The site on this SRPBCC domain-containing protein posed a problem of mixed chemistry: a binder had to cover nonpolar helical side chains while accommodating the charged groups and exposed backbone around them. All structures and binding outcomes here were predicted by computer, not measured.

Target sequence: MRCLPNCSPTRPRPQRRIMVTHPNESASAPDDDSSATAFTIDRVFDAPVDLVWRCFTEKAHVDVWMLPERFALIEQDADVSVGGKWWSKMRDQSDGAEWHVGGTYREVVQNQRLVFTHRWTKTPSGGGGSEHLIAIDFEARHGKTHMRFVMSGLPDTGSRDGHREGWAQTLGHLEQHLATLAEAAR

Starting binder, a minibinder of 67 residues: MTLEELAKELKKYVKKVIIRPQYGGVVIYYIDRGRPEAVRILEKDPEKLKEKIKKWYEEFLKKIKKR

Modelled complex:
Amino acid sequence: MRCLPNCSPTRPRPQRRIMVTHPNESASAPDDDSSATAFTIDRVFDAPVDLVWRCFTEKAHVDVWMLPERFALIEQDADVSVGGKWWSKMRDQSDGAEWHVGGTYREVVQNQRLVFTHRWTKTPSGGGGSEHLIAIDFEARHGKTHMRFVMSGLPDTGSRDGHREGWAQTLGHLEQHLATLAEAAR
Amino acid sequence: MTLEELAKELKKYVKKVIIRPQYGGVVIYYIDRGRPEAVRILEKDPEKLKEKIKKWYEEFLKKIKKR
């Protein structure tokens, strides 16, 4: 479970949340180098790597933060092991529409790396869109966690940009969640 | 069980209880034996929320009693 509809805040249309409404141009973007259909988000979390890892891998934590703005979580779950499945169901509070997403874990390396697939399985305009890959690396440095989040396999630059904005939003919720956990720990 | 009642009871077993509202429910944060924990309880109906809080707390107590 890792990308929510609000991770694609292309607001005007359902495709906008997953797909580009209008890739005006991907003419140069879709060569065999996937950089034009992928994005990277780098973050430094003020938390030890084992806590950040728990926030990505334990249902109780994931339930709190992995939710885009404007959405309510219906339910999510994950079997965090190679070959395990994950899924999330959310409701857009603005219109009541349900969004479902899911995938399969490809790599799970404790405190270091998660790789899993990502596909929208239900949207207001249907489901069964493209399959994407999310790879996340974690590194402990000076009591903090450096994270690199890479999402790839996106069909065009509009989808890339929408997903990037949505994941940036969602990772902001993780920062808030970690801050509250740190407050409790004091 | 109300959130206030939960906070009082939970503090008997864990450190630092913070309760925050979130999108059709609440999040409960606490420290259990030095370990930061969180739980989200989803329910918009106030009476059903009390029931879900009680159910969660009963399961929490079972876990505590087993250790």
């Amino acid at each position: 479970m890792r990308c929510l509809p609000n991770c694609s805040p292309t607001r005007p249309r359902p495709q906008r949340r997953i797909m580009v409404t209008h890739p005006n141009e991907s003419a140069s973007a879709p060569d065999d180098d996937s950089s034009a259909t992928a994005f990277t988000i780098d973050r430094v979390f003020d938390a030890p790597v084992d806590l950040v890892w728990r926030c990505f891998t334990e249902k109780a934590h994931v339930d709190v933060w992995m939710l885009p703005e404007r959405f309510a979580l219906i339910e999510q779950d994950a079997d965090v092991s190679v070959g395990g499945k994950w899924w999330s169901k959310m409701r857009d509070q603005s219109d009541g529409a349900e969004w479902h997403v899911g995938g399969t874990y490809r790599e799970v390396v404790q405190n270091q790396r998660l790789v899993f697939t990502h596909r929208w399985t239900k949207t207001p305009s249907g489901g069964g869109g493209s399959e994407h890959l999310i790879a996340i690396d974690f590194e402990a440095r000076h009591g903090k966690t450096h994270m690199r989040f890479v999402m790839s396999g996106l069909p065009d630059t509009g989808s890339r940009d929408g997903h990037r904005e949505g994941w940036a939003q969602t990772l902001g919720h993780l920062e808030q969640h970690l801050a509250t956990l740190a407050e409790a720990a004091r | 069980m109300t959130l206030e009642e939960l906070a009082k009871e939970l503090k008997k077993y864990v450190k630092k209880v913070i309760i925050r509202p979130q999108y059709g429910g609440v999040v409960i944060y606490y420290i259990d034996r030095g370990r930061p924990e969180a739980v989200r309880i989803l329910e918009k109906d106030p009476e059903k929320l009390k029931e879900k809080i009680k159910k969660w707390y009963e399961e929490f107590l079972k876990k505590i009693k087993k250790r």

Each mutant was built from, and compared with, the best design so far, called the reference.

## Mutant 1

Changing P to L at position 36, R to K at 40 and L to F at 42, all on strand 3, was expected to reduce affinity. L36 exchanged the target's L181 for A184 and A185, K40 lacked arginine's hydrogen bond to the target's D63 backbone, and F42 lay against target A72 instead of L73. No single mutation could be blamed.

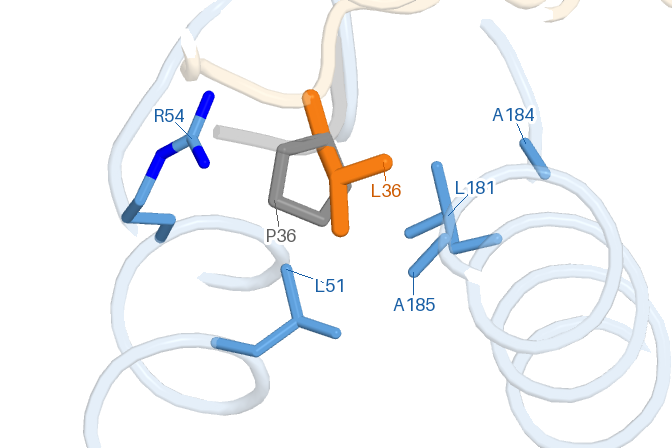
P to L at 36 near target L51, R54, L181, A184 and A185, with the old side chain gray, the new orange and target residues blue. Dashes in these pictures mark polar contacts in a single prediction; only those that persist from model to model count as bonds in the text.

## Mutant 2

Predicted affinity fell sharply with R to K at position 20, E to A at 37 and A to L at 38. No reliable complex emerged. R20 and E37 had formed salt bridges with the target's E183 and R54, while A38 had grazed target V64, H177 and L181, where leucine may not have fitted.

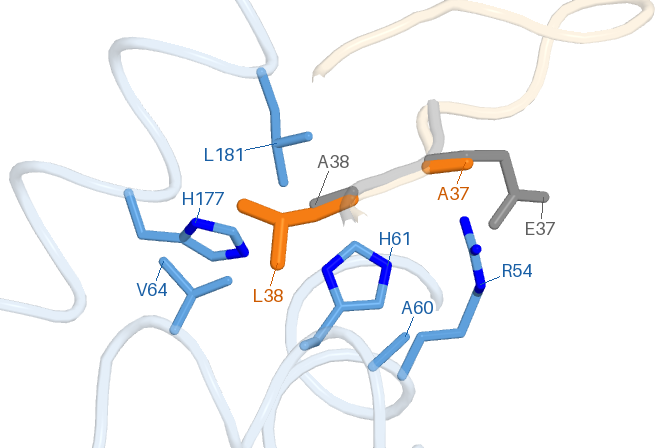
A to L at 38 and E to A at 37, overlaid on the earlier pose near target R54, V64, H177 and L181.

## Mutant 3

I to L at position 18 and K to G at 44 were together expected to reduce affinity. On strand 1, I18 had rested against the target's T180, E183 and A184, whereas leucine only brushed T180. Loop residue 44 lost a marginal contact with target Q93.

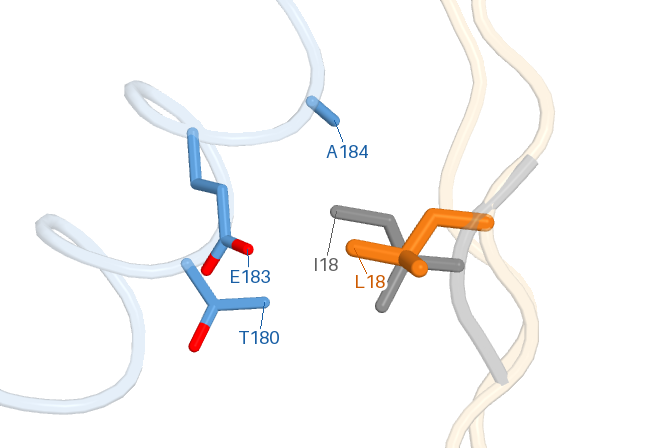
I to L at 18 beside target T180, E183 and A184.

## Mutant 4

Q to R at position 22 was expected to enhance affinity and became the reference. Both side chains hydrogen-bonded from strand 1 to the target's V64 backbone. Arginine's positive charge may have better suited the carbonyls there and the nearby acidic D63.

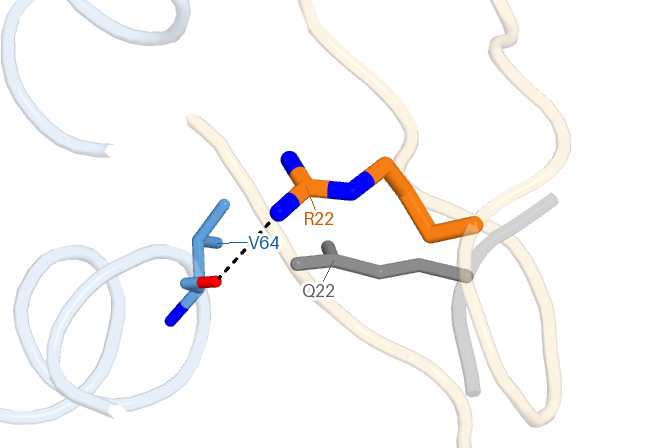
Q to R at 22 beside target V64.

## Mutant 5

A large loss of affinity was predicted for V to A at position 27 with Y to E at 29. The binder could not be placed confidently. On strand 2, V27 had covered the target's V64, and Y29 had hydrogen-bonded to target H177 while lying against T180 and L181. Shrinking one and charging the other probably stripped away central nonpolar packing.

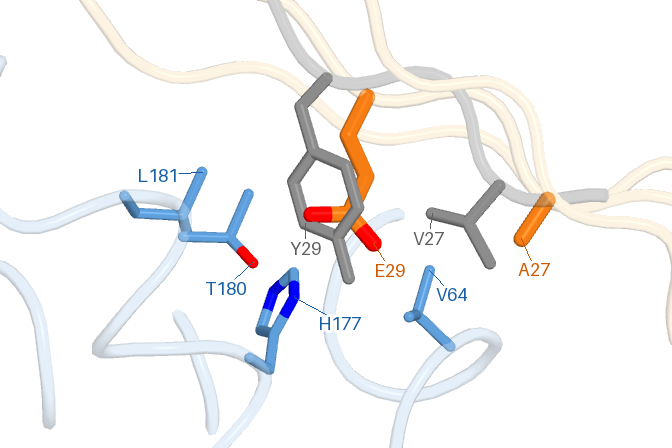
Y to E at 29 and V to A at 27, with target V64, H177, T180 and L181.

## Mutant 6

Alone, I to L at position 18 was expected to reduce affinity. Both residues touched the target's E183 and A184, so contacts offered little explanation. Isoleucine's β-branched shape may have suited the strand better.

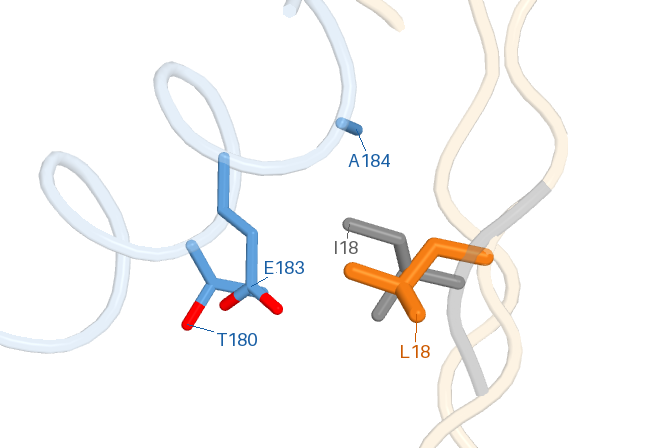
I to L at 18 near target T180, E183 and A184.

## Mutant 7

E to F at position 37 greatly reduced predicted affinity. No credible binding mode remained. The mutation removed a salt bridge to the target's R54 and introduced a ring that may have been too bulky.

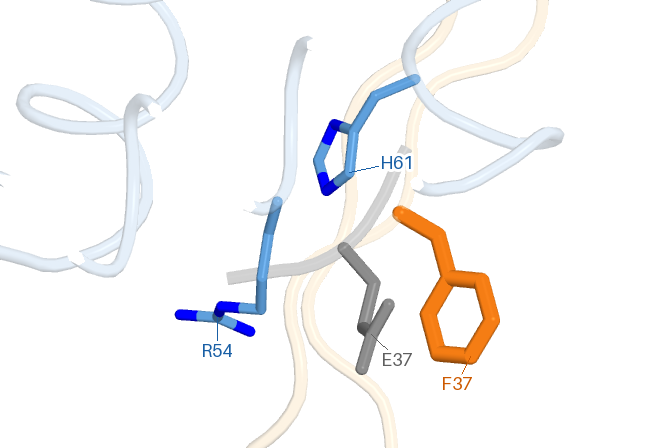
E to F at 37 near target R54 and H61.

## Mutant 8

Affinity was expected to rise with Y to A at position 23, which was carried forward. This loop tyrosine had lain against and hydrogen-bonded to the target's Q93, whereas alanine made no persistent contact. Contacts did not explain the gain, though a smaller residue may have let the loop settle more easily.

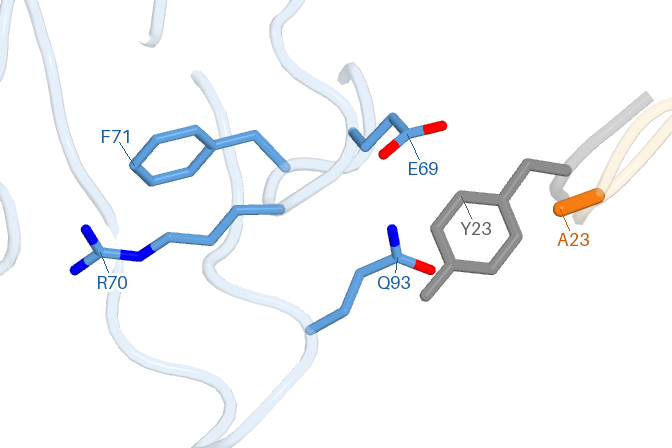
Y to A at 23 near target E69, R70, F71 and Q93.

## Mutant 9

R to K at position 35 was expected to reduce affinity. Arginine had packed against the target's R54 and formed a salt bridge with E58. Lysine lost both interactions but stayed near R54, probably leaving the repulsion uncompensated.

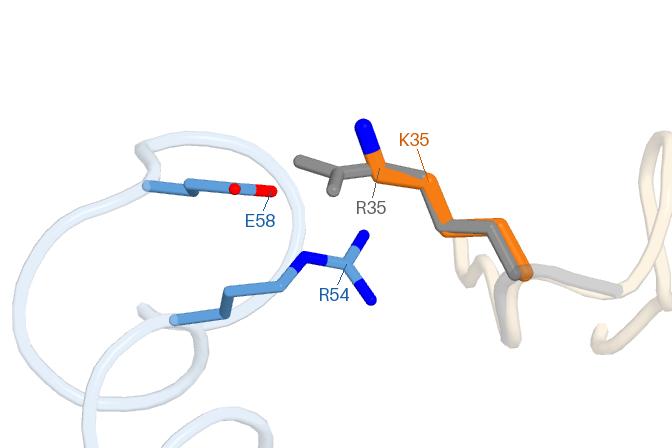
R to K at 35 beside target R54 and E58.

## Mutant 10

The combination of A to L at position 7, R to A at 40 and K to S at 44 enhanced predicted affinity and became the reference. A40 still touched the target's D63 and V64, without arginine's hydrogen bonds to their backbone. Positions 7, in helix 1, and 44 made no lasting target contact, leaving the source of the gain unclear.

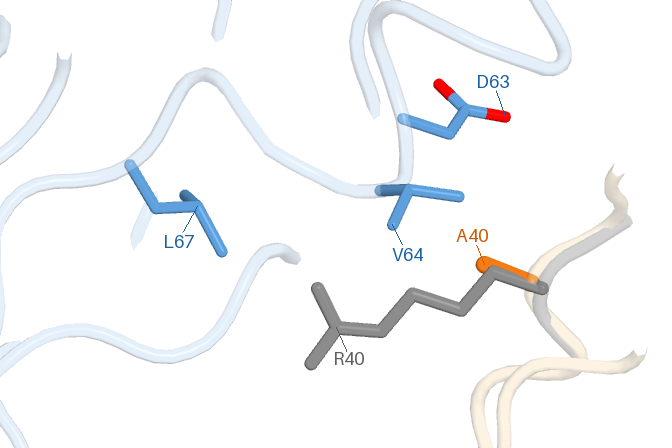
R to A at 40 near target D63, V64 and L67.

## Mutant 11

K to R at position 11, I to L at 18 and R to E at 35 were expected to reduce affinity substantially. Helix residue 11 stayed off the interface, and L18 lost the target's T180. E35 traded a salt bridge with target E58 for one with R54, already the partner of binder E37, possibly crowding negative charges together.

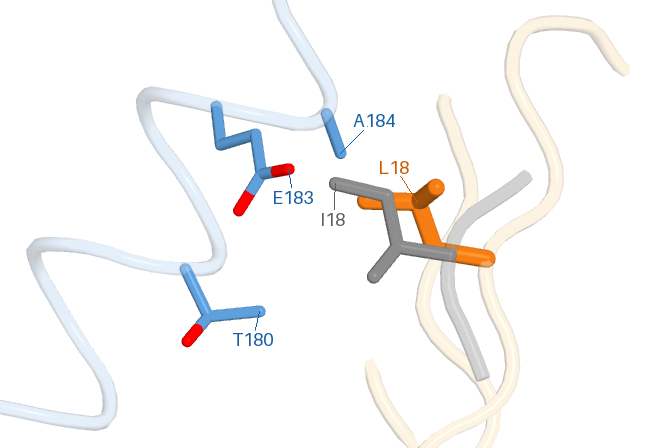
I to L at 18 alongside target T180, E183 and A184.

## Mutant 12

Pairing R to E at position 35 with E to V at 37 was expected to enhance affinity, and both were retained. Their salt bridges to the target's E58 and R54 vanished, but so did their like-charge approaches to those residues. V37 grazed target L181, binder P36 moved from target L51 to A185, and binder A23 reached target Q93. Relief from this tangle of charges may have allowed better seating.

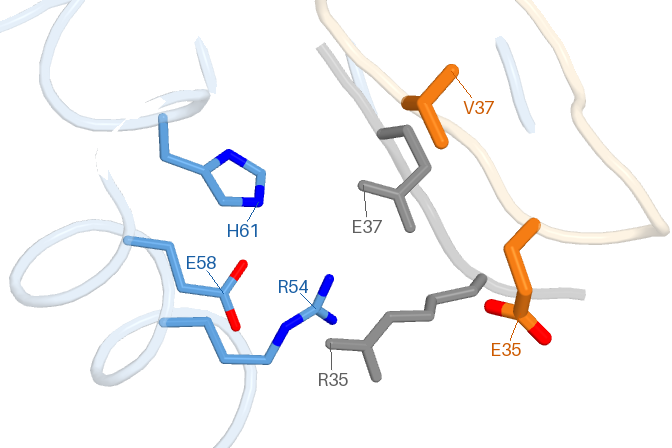
E to V at 37 and R to E at 35 near target R54, E58 and H61.

## Mutant 13

Predicted affinity dropped steeply with V to L at position 37. Leucine likewise only skimmed the target's L181, and binder E35 even gained a salt bridge to target R54. Contacts did not account for the loss, but valine's compact shape may have fitted the strand better.

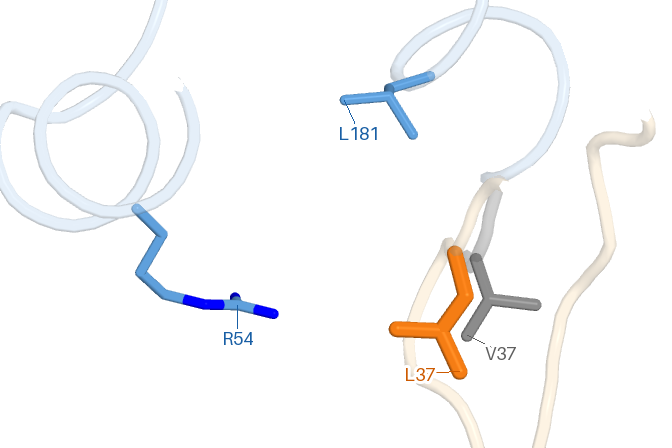
V to L at 37 near target R54 and L181.

## Mutant 14

I to F at position 18, Y to N at 29 and V to W at 37 were expected to reduce affinity severely. The prediction yielded no dependable complex. Asparagine probably could not replace tyrosine's coverage of the target's H177, T180 and L181, while large rings occupied positions where even leucine had been unfavorable.

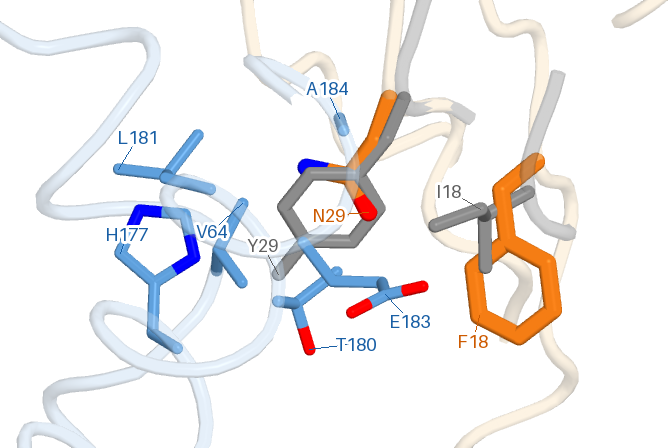
Y to N at 29 and I to F at 18, with target V64, H177, T180, L181, E183 and A184.

## Mutant 15

For R to Y at position 22, the prediction was much lower affinity. Tyrosine preserved hydrogen bonds to the backbone of the target's D63 and V64 and added contact with L67, although binder A23 lost target Q93. This suggested that arginine's charge or flexibility mattered beyond hydrogen bonding.

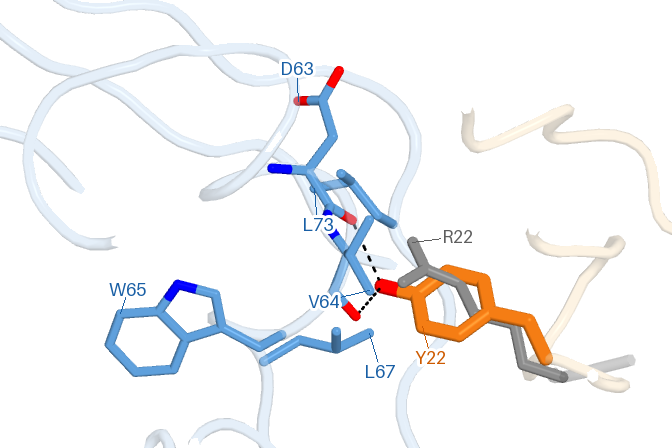
R to Y at 22 among target D63, V64, W65, L67 and L73.

## Mutant 16

A to Y at position 23, L to F at 42 and S to K at 44 were expected to reduce affinity. Y23 spread over the target's E69, R70, Q93 and S94, F42 added L67 and A72, and K44 hydrogen-bonded to the Q93 backbone. However, the binder shifted and its I18 left target T180, so peripheral gains may have come at the center's expense.

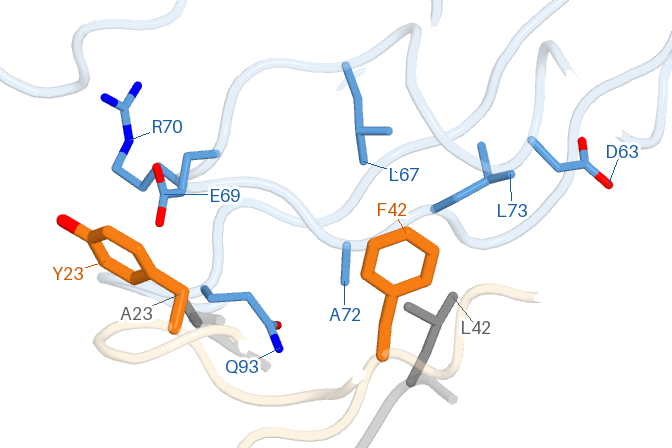
A to Y at 23 and L to F at 42, with the old binder overlaid on the new pose, near target L67, E69, R70, A72, L73 and Q93.

## Mutant 17

A pronounced reduction in affinity was expected from A to Y at both positions 23 and 40. Y23 met the target's A72 instead of Q93, and Y40 lay on D63 and V64. Binder R22 lost its hydrogen bond to target D63 and its packing against V64, suggesting that the rings crowded it.

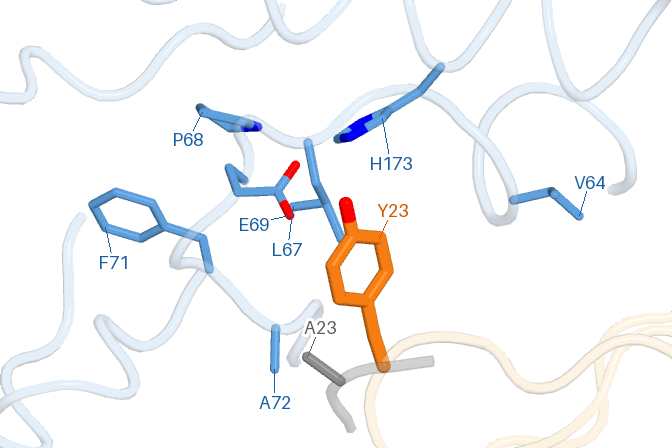
A to Y at 23 near target V64, L67, P68, E69, F71, A72 and H173.

## Mutant 18

With I to V at position 18, R to I at 20 and I to E at 31, predicted affinity declined. V18 and I20 no longer held the target, forfeiting packing against its T180, E183 and A184 and the salt bridge to E183. E31 still touched target A184, but placed a charge against a nonpolar side chain.

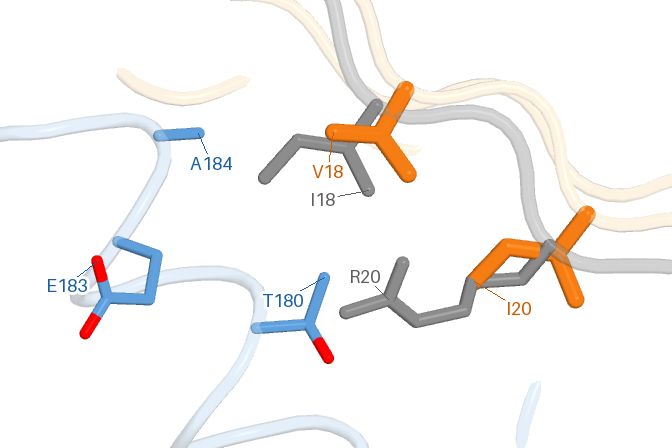
I to V at 18 and R to I at 20 beside target T180, E183 and A184.

## Final design

Mutant 12 was the best overall, with a confidently modelled interface and far higher predicted affinity than the start. It carried L7, R22, A23, E35, V37, A40 and S44.

Final sequence: MTLEELLKELKKYVKKVIIRPRAGGVVIYYIDRGEPVAVAILESDPEKLKEKIKKWYEEFLKKIKKR

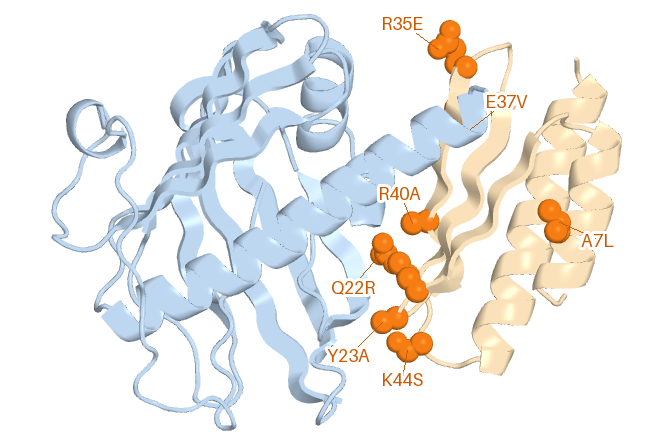
The final complex, with the target pale blue, the binder pale orange and side chains differing from the start as orange spheres.

The predictions favored a binder sheet laid across the target's helices. Binder Y29 supplied a ring and hydrogen bond at target H177, T180 and L181, flanked by nonpolar V27 on target V64 and I31 on A184, although these were only mutated in combinations. Position 18 favored isoleucine against target T180, E183 and A184, and position 22 favored arginine at the D63 and V64 backbone. At the edges, binder K16 and R20 engaged target E183, P36 met A185, and L42 met L73.

Compact residues were favored elsewhere in the binder: alanine at 23 and, in combination with other mutations, alanine at 40 and valine at 37 alongside E35. The predictions argued against leucine at 18 or 37, aromatic rings at 22, 23 or 37, and lysine at 35 near the target's R54. Extra contacts alone did not ensure higher predicted affinity.